Side-chain replacements in an antibody Fv against a VOC domain-containing protein

The target is a VOC domain-containing protein from Actinomycetota, or possibly one domain of it. The site is a largely helical surface with adjoining loops, where acidic side chains surround a hydrophobic patch.

Target sequence: MFRIRHLTFDCGDPGALADFWCAALGYRRTELGDQHVAEAIPPEGVQAPALLFIKVPEPKTAKNRLHVDLAVADRDAVVQRMLDLGATKVGEYDEWGTQWVTLRDLEGNEVCVAQDPRFSEG

Starting Fv: VH: EVQLVESGGGLVQPDGSLRLSCAVSGYTYLKIFPLNWIRQAPGKGLEWVASVYYKGRTNYNPSVKGRITISRDDSKNTFYLQMNSLRAEDTAVYYCARNELLDLVVPIAVWGQGTLVTVSS VL: DIQLTQSPSSLSASVGDRVTITCRASQSLSPSQTRRLNWYQQKPGKAPKLLIYAASSLQSGVPSRFSGSGSGTDFTLTISSLQPEDFATYYCQQKYLQRDTFGQGTKVEIK

Co-folded model of the target and the binder:
């Protein structure tokens, strides 16, 4: 038996990227942190992996070959909030019976945001 | 808690240049929240001028594009408005303002007290 | 771009009066765009202060006599019982396509 403990981001600024994901999703920073590492845990009552952010010298040079797909209660609200925080929009898609928006976070990592079918769209 | 202090305003001749500064202090994570310049001509309403995002991405009011540049220096917690080719209609109080996360939205929430720029011959 | 038109441009009212200020958007706002409609209070000689965010949410420290409402093209700011300290100019503001737009302002004068 296992669980995914962290989704780990290699990044240039762990604190800034952690703050972005906390503001976007309601994750909370833990006390783990310095200039080289940051950690965020999901909101209380949400079962999701924690996020870990590790400073590396390498920049992102190509599209991620692994990326996060978010199923959220209100897609337009989450997308708008990410954009207001400085994320950029890649596009909108409608494939395989699913509609989503692809964004890039503050470090250029691709992320997809879709309405969770178990929530009413508002 | 977060405080914004503008400086660099004053009297300048038409076609001149001026650089405004906004010093940011307080207990916050300033890098990820946008920083804005908003101006108010005497007796007039508020007009958004420019915004700068984390890592220096910018957005401008079309009315000022090409003459005005917004920038930031994270090492000094300061951001700037460089204004060139100034005209009489640029006479205004210039405010810097910062977005904050409130619930699930990111409105412009914290304002400085403003600095006056007067463009006259 | 979205234009915001406020009405009235100015008004005079007595302490205790109910005051309503309107803000009309040049095109209908979606629910997500409505969450980006805000109200600011500016007293003479002072910087603006955030009053209402997301059309109807009251900013911390703002008295409960202030309220906001609306959807689509029509939004209102209401002061349920006007106080002497409410003498100010009020602005609606909206962010659309990452550009901020302010209404032209409504000046409230106390008789």
């Amino acid at each position: 038996m296992f669980r995914i403990r962290h989704l780990t981001f290699d990044c240039g600024d762990p604190g800034a990227l952690a703050d972005f994901w906390c503001a976007a999703l309601g994750y909370r920073r833990t006390e783990l942190g310095d200039q080289h590492v940051a950690e965020a845990i999901p909101p209380e009552g949400v079962q999701a992996p924690a996020l870990l952010f590790i400073k590396v010298p390498e920049p992102k040079t190509a599209k991620n070959r692994l990326h996060v797909d978010l199923a959220v209660a209100d897609r337009d609200a989450v997308v708008q909030r990410m954009l207001d925080l400085g994320a950029t929009k890649v596009g909108e898609y409608d494939e395989w019976g699913t509609q989503w928006v692809t964004l890039r976070d503050l470090e250029g990592n691709e992320v997809c945001v879709a309405q969770d079918p178990r929530f009413s769209e508002g | 808690e977060v405080q914004l202090v503008e400086s660099g305003g004053g009297l300048v001749q038409p076609d001149g240049s001026l650089r405004l500064s906004c010093a940011v202090s307080g207990y916050t994570y300033l890098k990820i929240f946008p920083l804005n310049w908003i101006r108010q001509a005497p007796g007039k309403g508020l007009e958004w001028v420019a915004s700068v995002y984390y890592k220096g991405r910018t957005n401008y009011n079309p009315s000022v594009k090409g003459r005005i540049t917004i920038s930031r220096d994270d090492s000094k917690n300061t951001f700037y408005l460089q204004m060139n080719s100034l005209r009489a209609e640029d006479t205004a109080v210039y405010y810097c303002a910062r977005n904050e996360l409130l619930d699930l939205v990111v409105p412009i929430a914290v304002w400085g007290q403003g600095t006056l720029v007067t463009v006259s011959s | 771009d979205i234009q915001l038109t406020q009405s009235p441009s100015s008004l005079s009212a007595s302490v205790g009066d109910r005051v309503t200020i309107t803000c009309r958007a040049s095109q209908s706002l979606s629910p997500s765009q409505t969450r980006r409609l805000n109200w600011y209070q500016q007293k003479p000689g002072k910087a603006p202060k955030l009053l209402i965010y997301a059309a109807s949410s009251l900013q911390s420290g703002v008295p409960s006599r202030f309220s906001g409402s609306g959807s689509g093209t029509d939004f209102t700011l209401t002061i349920s019982s006007l106080q002497p300290e409410d003498f100010a100019t009020y602005y609606c503001q909206q962010k659309y396509l990452q550009r901020d737009t302010f209404g032209q302002g409504t000046k409230v004068e106390i008789k």

Binder residues are marked HC (heavy chain) or LC (light chain) and numbered sequentially along each chain; unmarked residues are the target's. All structures and outcomes here come from computational prediction, and none has been confirmed by experiment.

At the start, HC CDRs 1 and 2 cover the region from D13 and F20 across to G86 and L106, HC CDR3 reaches A23 and R81, and LC CDR1 lies along the stretch from D74 to D84. Each variant is made from and compared with the parent, the best design so far.

1. What does HC Y29S + HC K55S + LC S32E do?

Prediction: It is superior by the score and becomes the parent. LC E32 extends the serine's contact with D76 to A77 and Q80, despite lying near the like-charged D74. HC S55 gives up the lysine's salt bridge to E107, HC S29 loses a marginal contact with D19, and LC R35 leaves D74 and A77. Broader coverage of the helix may outweigh the lost salt bridges, but no replacement is tested alone.

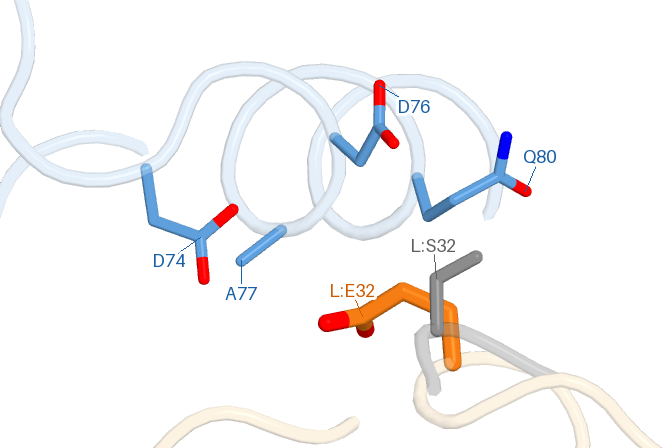
LC S32E is shown with D74, D76, A77 and Q80, with the old side chain gray, the new one orange and target residues blue. In every panel, a dashed line is a polar contact in that particular model; the text follows the consensus of the predictions, so the two can differ.

2. How does HC L101T + LC R36Y fare?

Prediction: It comes out far behind, and no reliable binding pose emerges. In the parent, HC L101 rests against A23, while LC R36 lies along Q80 and forms a salt bridge with D84. Threonine is smaller and more polar than leucine, and tyrosine is uncharged, so either replacement could remove an anchor.

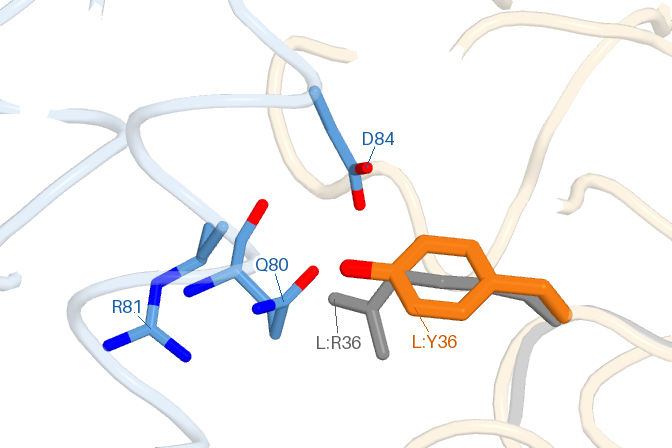
LC R36Y is overlaid on the parent's pose beside Q80, R81 and D84.

3. What follows from HC L30Y + HC K31H + HC P34A + HC R57H?

Prediction: The variant underperforms badly in silico. HC H31 loses the salt bridge to D13 and the contact with A16. HC H57 still meets T88 but lacks the arginine's hydrogen bond to the G86 backbone, and HC Y30 and HC A34 make no lasting contact. New backbone bonds from LC Q98 do not compensate. Histidine, mostly neutral, is probably a poor substitute for lysine opposite an aspartate.

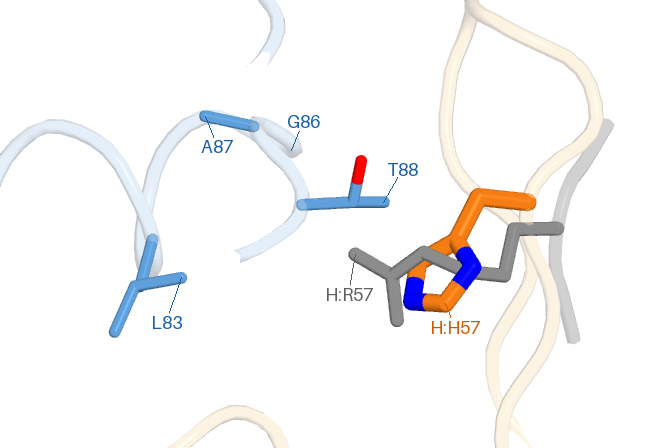
HC R57H appears with L83, G86, A87 and T88.

4. What is the effect of HC I32V + LC K95L?

Prediction: The pair is predicted to impair binding severely. HC I32 sits among A16, D19, F20 and L106; valine, one methyl group smaller, no longer reaches A16. Neighbouring HC K31 loses its salt bridge to D13, and LC K95L removes a positive charge that grazes D84. Looser packing and poorer charge matching may both contribute.

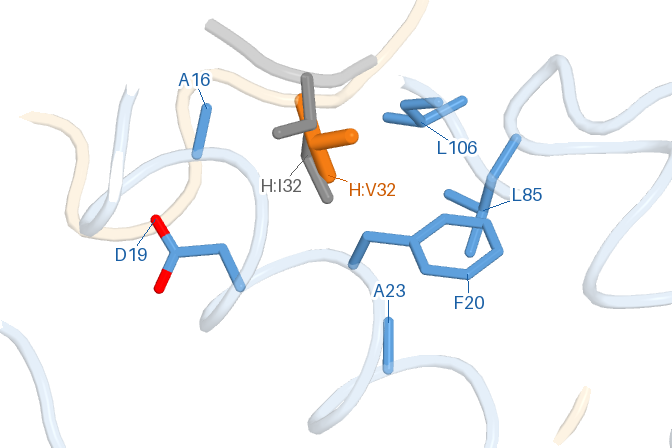
HC I32V is drawn among A16, D19, F20, A23, L85 and L106.

5. How does HC I32K + HC Y53S compare with the parent?

Prediction: It is far inferior by the score, and the Fv cannot be placed with confidence. Lysine would bring a charge into the hydrophobic patch at F20 and L106, while serine removes the ring that lies against G86. Either could plausibly unseat the binder.

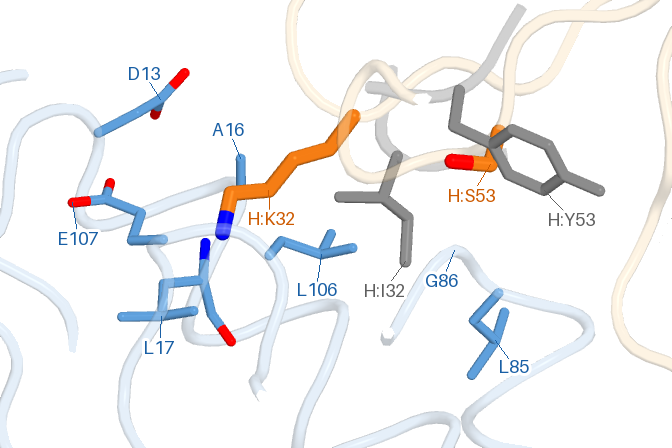
HC I32K + HC Y53S is superimposed on the parent's pose near D13, A16, L85, G86, L106 and E107.

6. What happens with HC L30S + HC Y53W?

Prediction: This variant comes out ahead, and both replacements are carried forward. Where leucine only brushes D19, HC S30 sits against it and forms a hydrogen bond. HC W53 keeps the contact with G86 and adds a hydrogen bond to the D84 backbone. LC Q98 also gains a bond to D84, while HC R57 loses its bond to G86. Well-placed hydroxyl and indole donors probably explain the gain, though their shares cannot be separated.

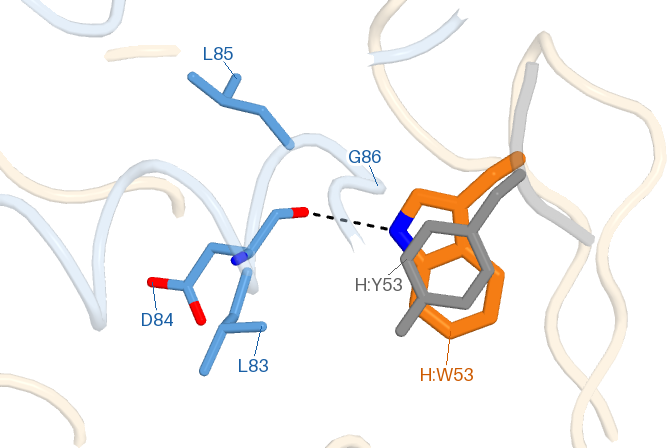
HC Y53W is shown beside L83, D84, L85 and G86.

7. What comes of HC I32P + HC F33N + HC R57S?

Prediction: The set is predicted to be strongly deleterious, leaving no trustworthy pose. In the parent, HC I32 and HC F33 cover F20, L106 and L85, and HC R57 touches T88 and bonds to the A87 backbone. The replacements strip away hydrophobic surface and reach, and proline may also distort the loop.

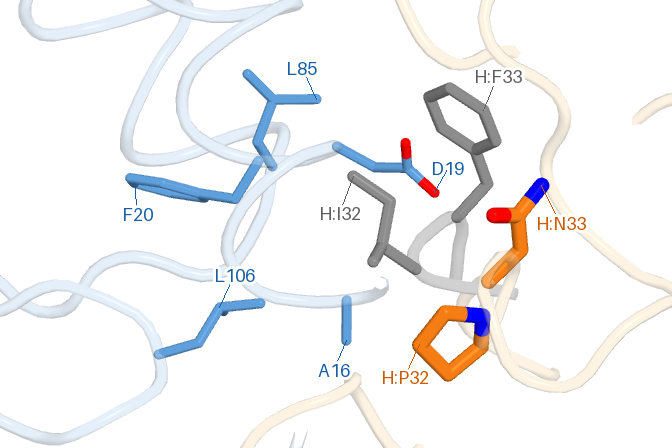
HC I32P + HC F33N appears with A16, D19, F20, L85 and L106.

8. Where does HC S30T + HC R57Q + HC L104F + LC E32S stand?

Prediction: It is inferior by the score. HC T30 touches D19 without a hydrogen bond, and HC Q57 loses the bond to A87 and only skims T88. LC S32 keeps D76 but releases A77 and Q80. HC F104 reproduces the leucine's contacts with R81, so the other replacements seem likelier causes.

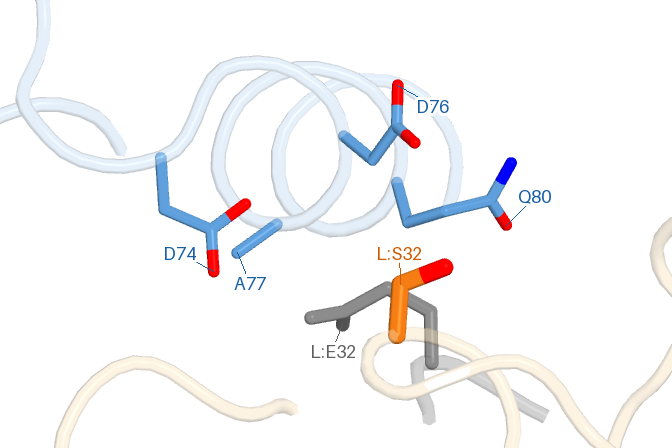
LC E32S is drawn with D74, D76, A77 and Q80.

9. What does HC S55N + HC L104F yield?

Prediction: The pair is predicted to be about neutral, so the parent stays. HC N55 settles against L106, which serine hardly reaches, and bonds to the G86 backbone. HC F104 meets R81 as leucine does. LC Q98 trades its bond to D84 for contact with L83, so gains and losses may cancel.

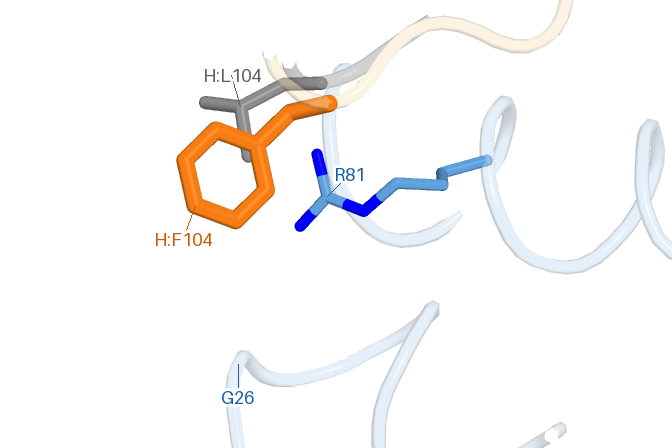
HC L104F is shown near G26 and R81.

10. How does HC S30T + HC W53Y + LC E32S + LC R36Y perform?

Prediction: It underperforms by a wide margin in silico. HC Y53 lacks the tryptophan's bond to the D84 backbone, LC S32 again loses A77 and Q80, and LC Y36 offers D84 a hydrogen bond in place of a salt bridge. HC T30 keeps the D19 bond this time. LC K95 gains a salt bridge to D84 without rescuing the variant. Both variants containing LC R36Y fall far behind, which suggests, without isolating it, that the arginine matters.

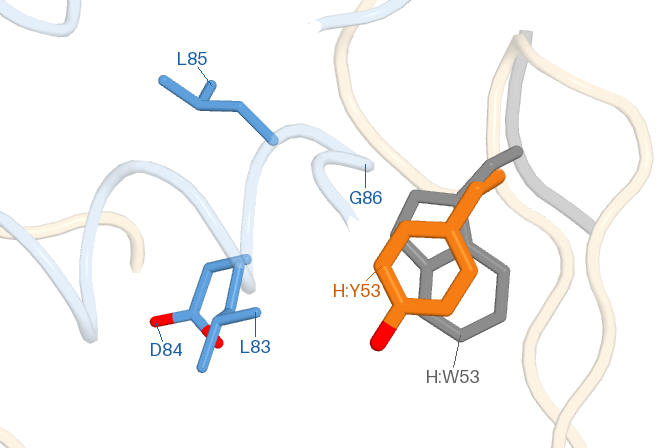
HC W53Y appears beside L83, D84, L85 and G86.

11. What about HC S30R + HC Y54R + LC E32M?

Prediction: These replacements are predicted to impair binding greatly. HC R30 loses the hydrogen bond to D19, and LC M32 retains only Q80. HC R54 replaces the tyrosine's hydrogen bond to D13 with a salt bridge, but leaves A16, and HC K31 loses its own bridge to D13. Extra positive charge near these aspartates thus appears to displace existing interactions.

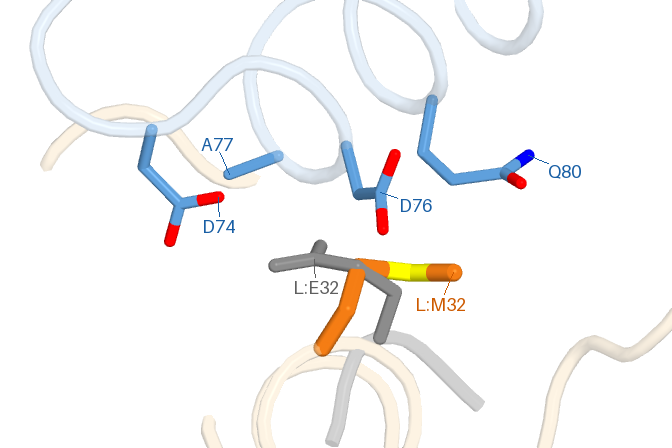
LC E32M is shown with D74, D76, A77 and Q80.

12. What results from HC K31V + HC I32V + HC W53Y + HC R57N?

Prediction: The variant comes out far behind. HC V31 cannot pair with D13, HC V32 again misses A16, and HC Y53 again lacks the D84 backbone bond. HC N57 loses the A87 bond and only grazes G86 and T88. The cost is probably spread across these losses.

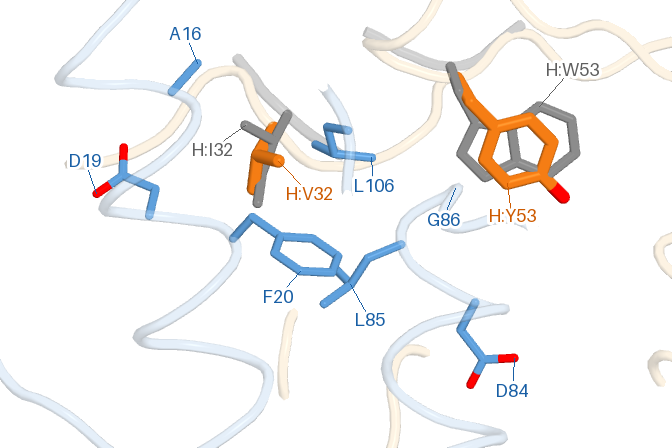
HC I32V + HC W53Y is drawn with A16, D19, F20, D84, L85, G86 and L106.

13. How does HC S55N + HC R57Q + HC L104F + HC P107V fare?

Prediction: It outperforms the parent in silico and takes its place. HC N55 contacts L106 and bonds to the G86 backbone, and HC Q57 bonds there too, leaving the arginine's partners A87 and T88. HC F104 adds G26 and stays against R81, though without the backbone bond, and LC Q98 loses its bond to D84. Since variant 9 is neutral, the gain seems to need HC R57Q, HC P107V or both. HC R57Q also occurs in the inferior variant 8, so any benefit may depend on context. Neither residue at HC 107 holds a contact with the target, so any effect there is presumably indirect.

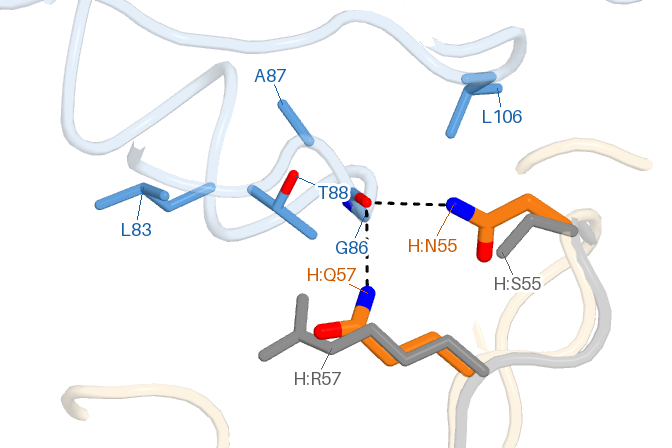
HC R57Q + HC S55N appears with L83, G86, A87, T88 and L106.

14. What does HC P34L + HC W53A + LC K95L do?

Prediction: It is far inferior by the score, with no dependable pose. Alanine removes the indole that covers L85 and G86 and bonds to the D84 backbone. In the parent, LC K95 rests against D84 and HC P34 just reaches it, so all three replacements probably disturb the same region.

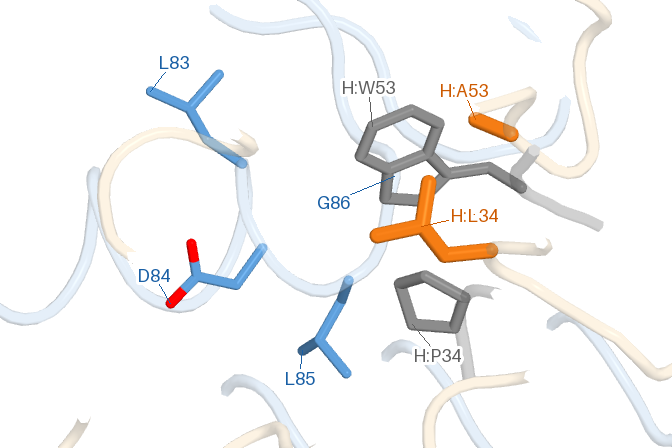
HC W53A + HC P34L is shown with L83, D84, L85 and G86.

15. What is the effect of HC P34K + HC L101A + LC K95I?

Prediction: The combination is predicted to be highly deleterious, and the binding pose is uncertain. Alanine may be too short to reach A23, isoleucine removes a positive charge beside D84, and lysine may not fit where the compact HC P34 sits.

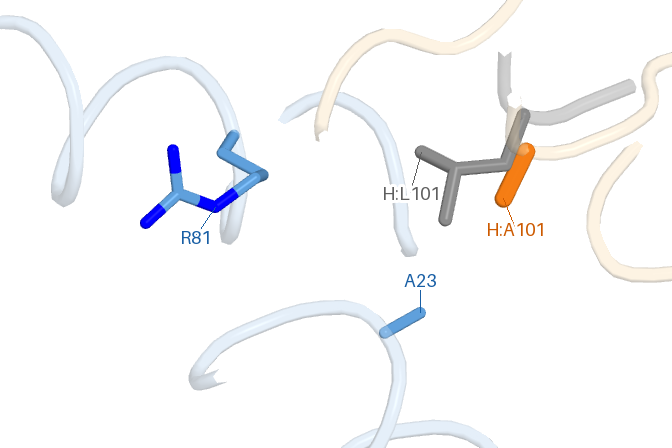
HC L101A is drawn beside A23 and R81.

The best design overall is variant 13, which comes out far ahead of the start in the prediction and has a confidently modelled interface. It carries HC Y29S + HC L30S + HC Y53W + HC K55N + HC R57Q + HC L104F + HC P107V + LC S32E.

Final Fv: VH: EVQLVESGGGLVQPDGSLRLSCAVSGYTSSKIFPLNWIRQAPGKGLEWVASVWYNGQTNYNPSVKGRITISRDDSKNTFYLQMNSLRAEDTAVYYCARNELLDFVVVIAVWGQGTLVTVSS VL: DIQLTQSPSSLSASVGDRVTITCRASQSLSPEQTRRLNWYQQKPGKAPKLLIYAASSLQSGVPSRFSGSGSGTDFTLTISSLQPEDFATYYCQQKYLQRDTFGQGTKVEIK

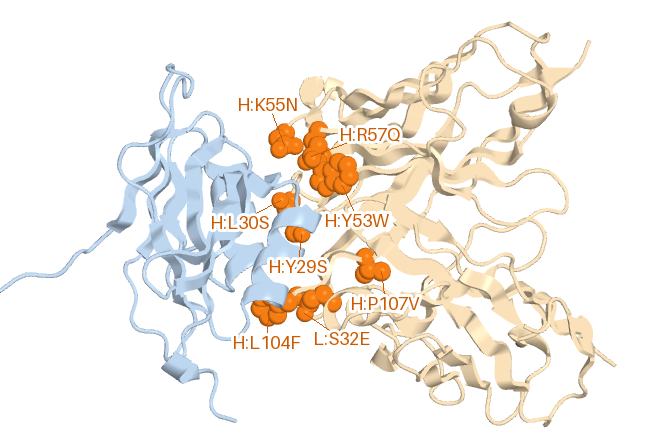
The whole final complex shows the target in pale blue and the binder in pale orange, with side chains that differ from the start as orange spheres.

What does this target want from a binder? Every variant combines replacements, so preferences at single positions are inferences. The predictions favor a hydrophobic centre, with isoleucine at HC 32 against A16, F20 and L106, phenylalanine at HC 33 on L85, and leucine at HC 101 on A23. Around it, they favor a matched partner for each of the main aspartates: HC K31 and HC Y54 for D13, a small hydroxyl at HC 30 for D19, and LC R36, with LC K95 nearby, for D84. The backbone from D84 to G86 suits neutral hydrogen-bond donors, namely HC W53, HC N55 and HC Q57. Glutamate at LC 32 covers D76, A77 and Q80, and HC 104 accepts leucine or phenylalanine.

The predictions disfavor shrinking the hydrophobic centre or making it polar, removing the positive charges facing D13 and D84, and putting smaller residues at HC 53. They also weigh against replacing HC P34 and against adding arginines at HC 30 and HC 54 simply because the surface is acidic.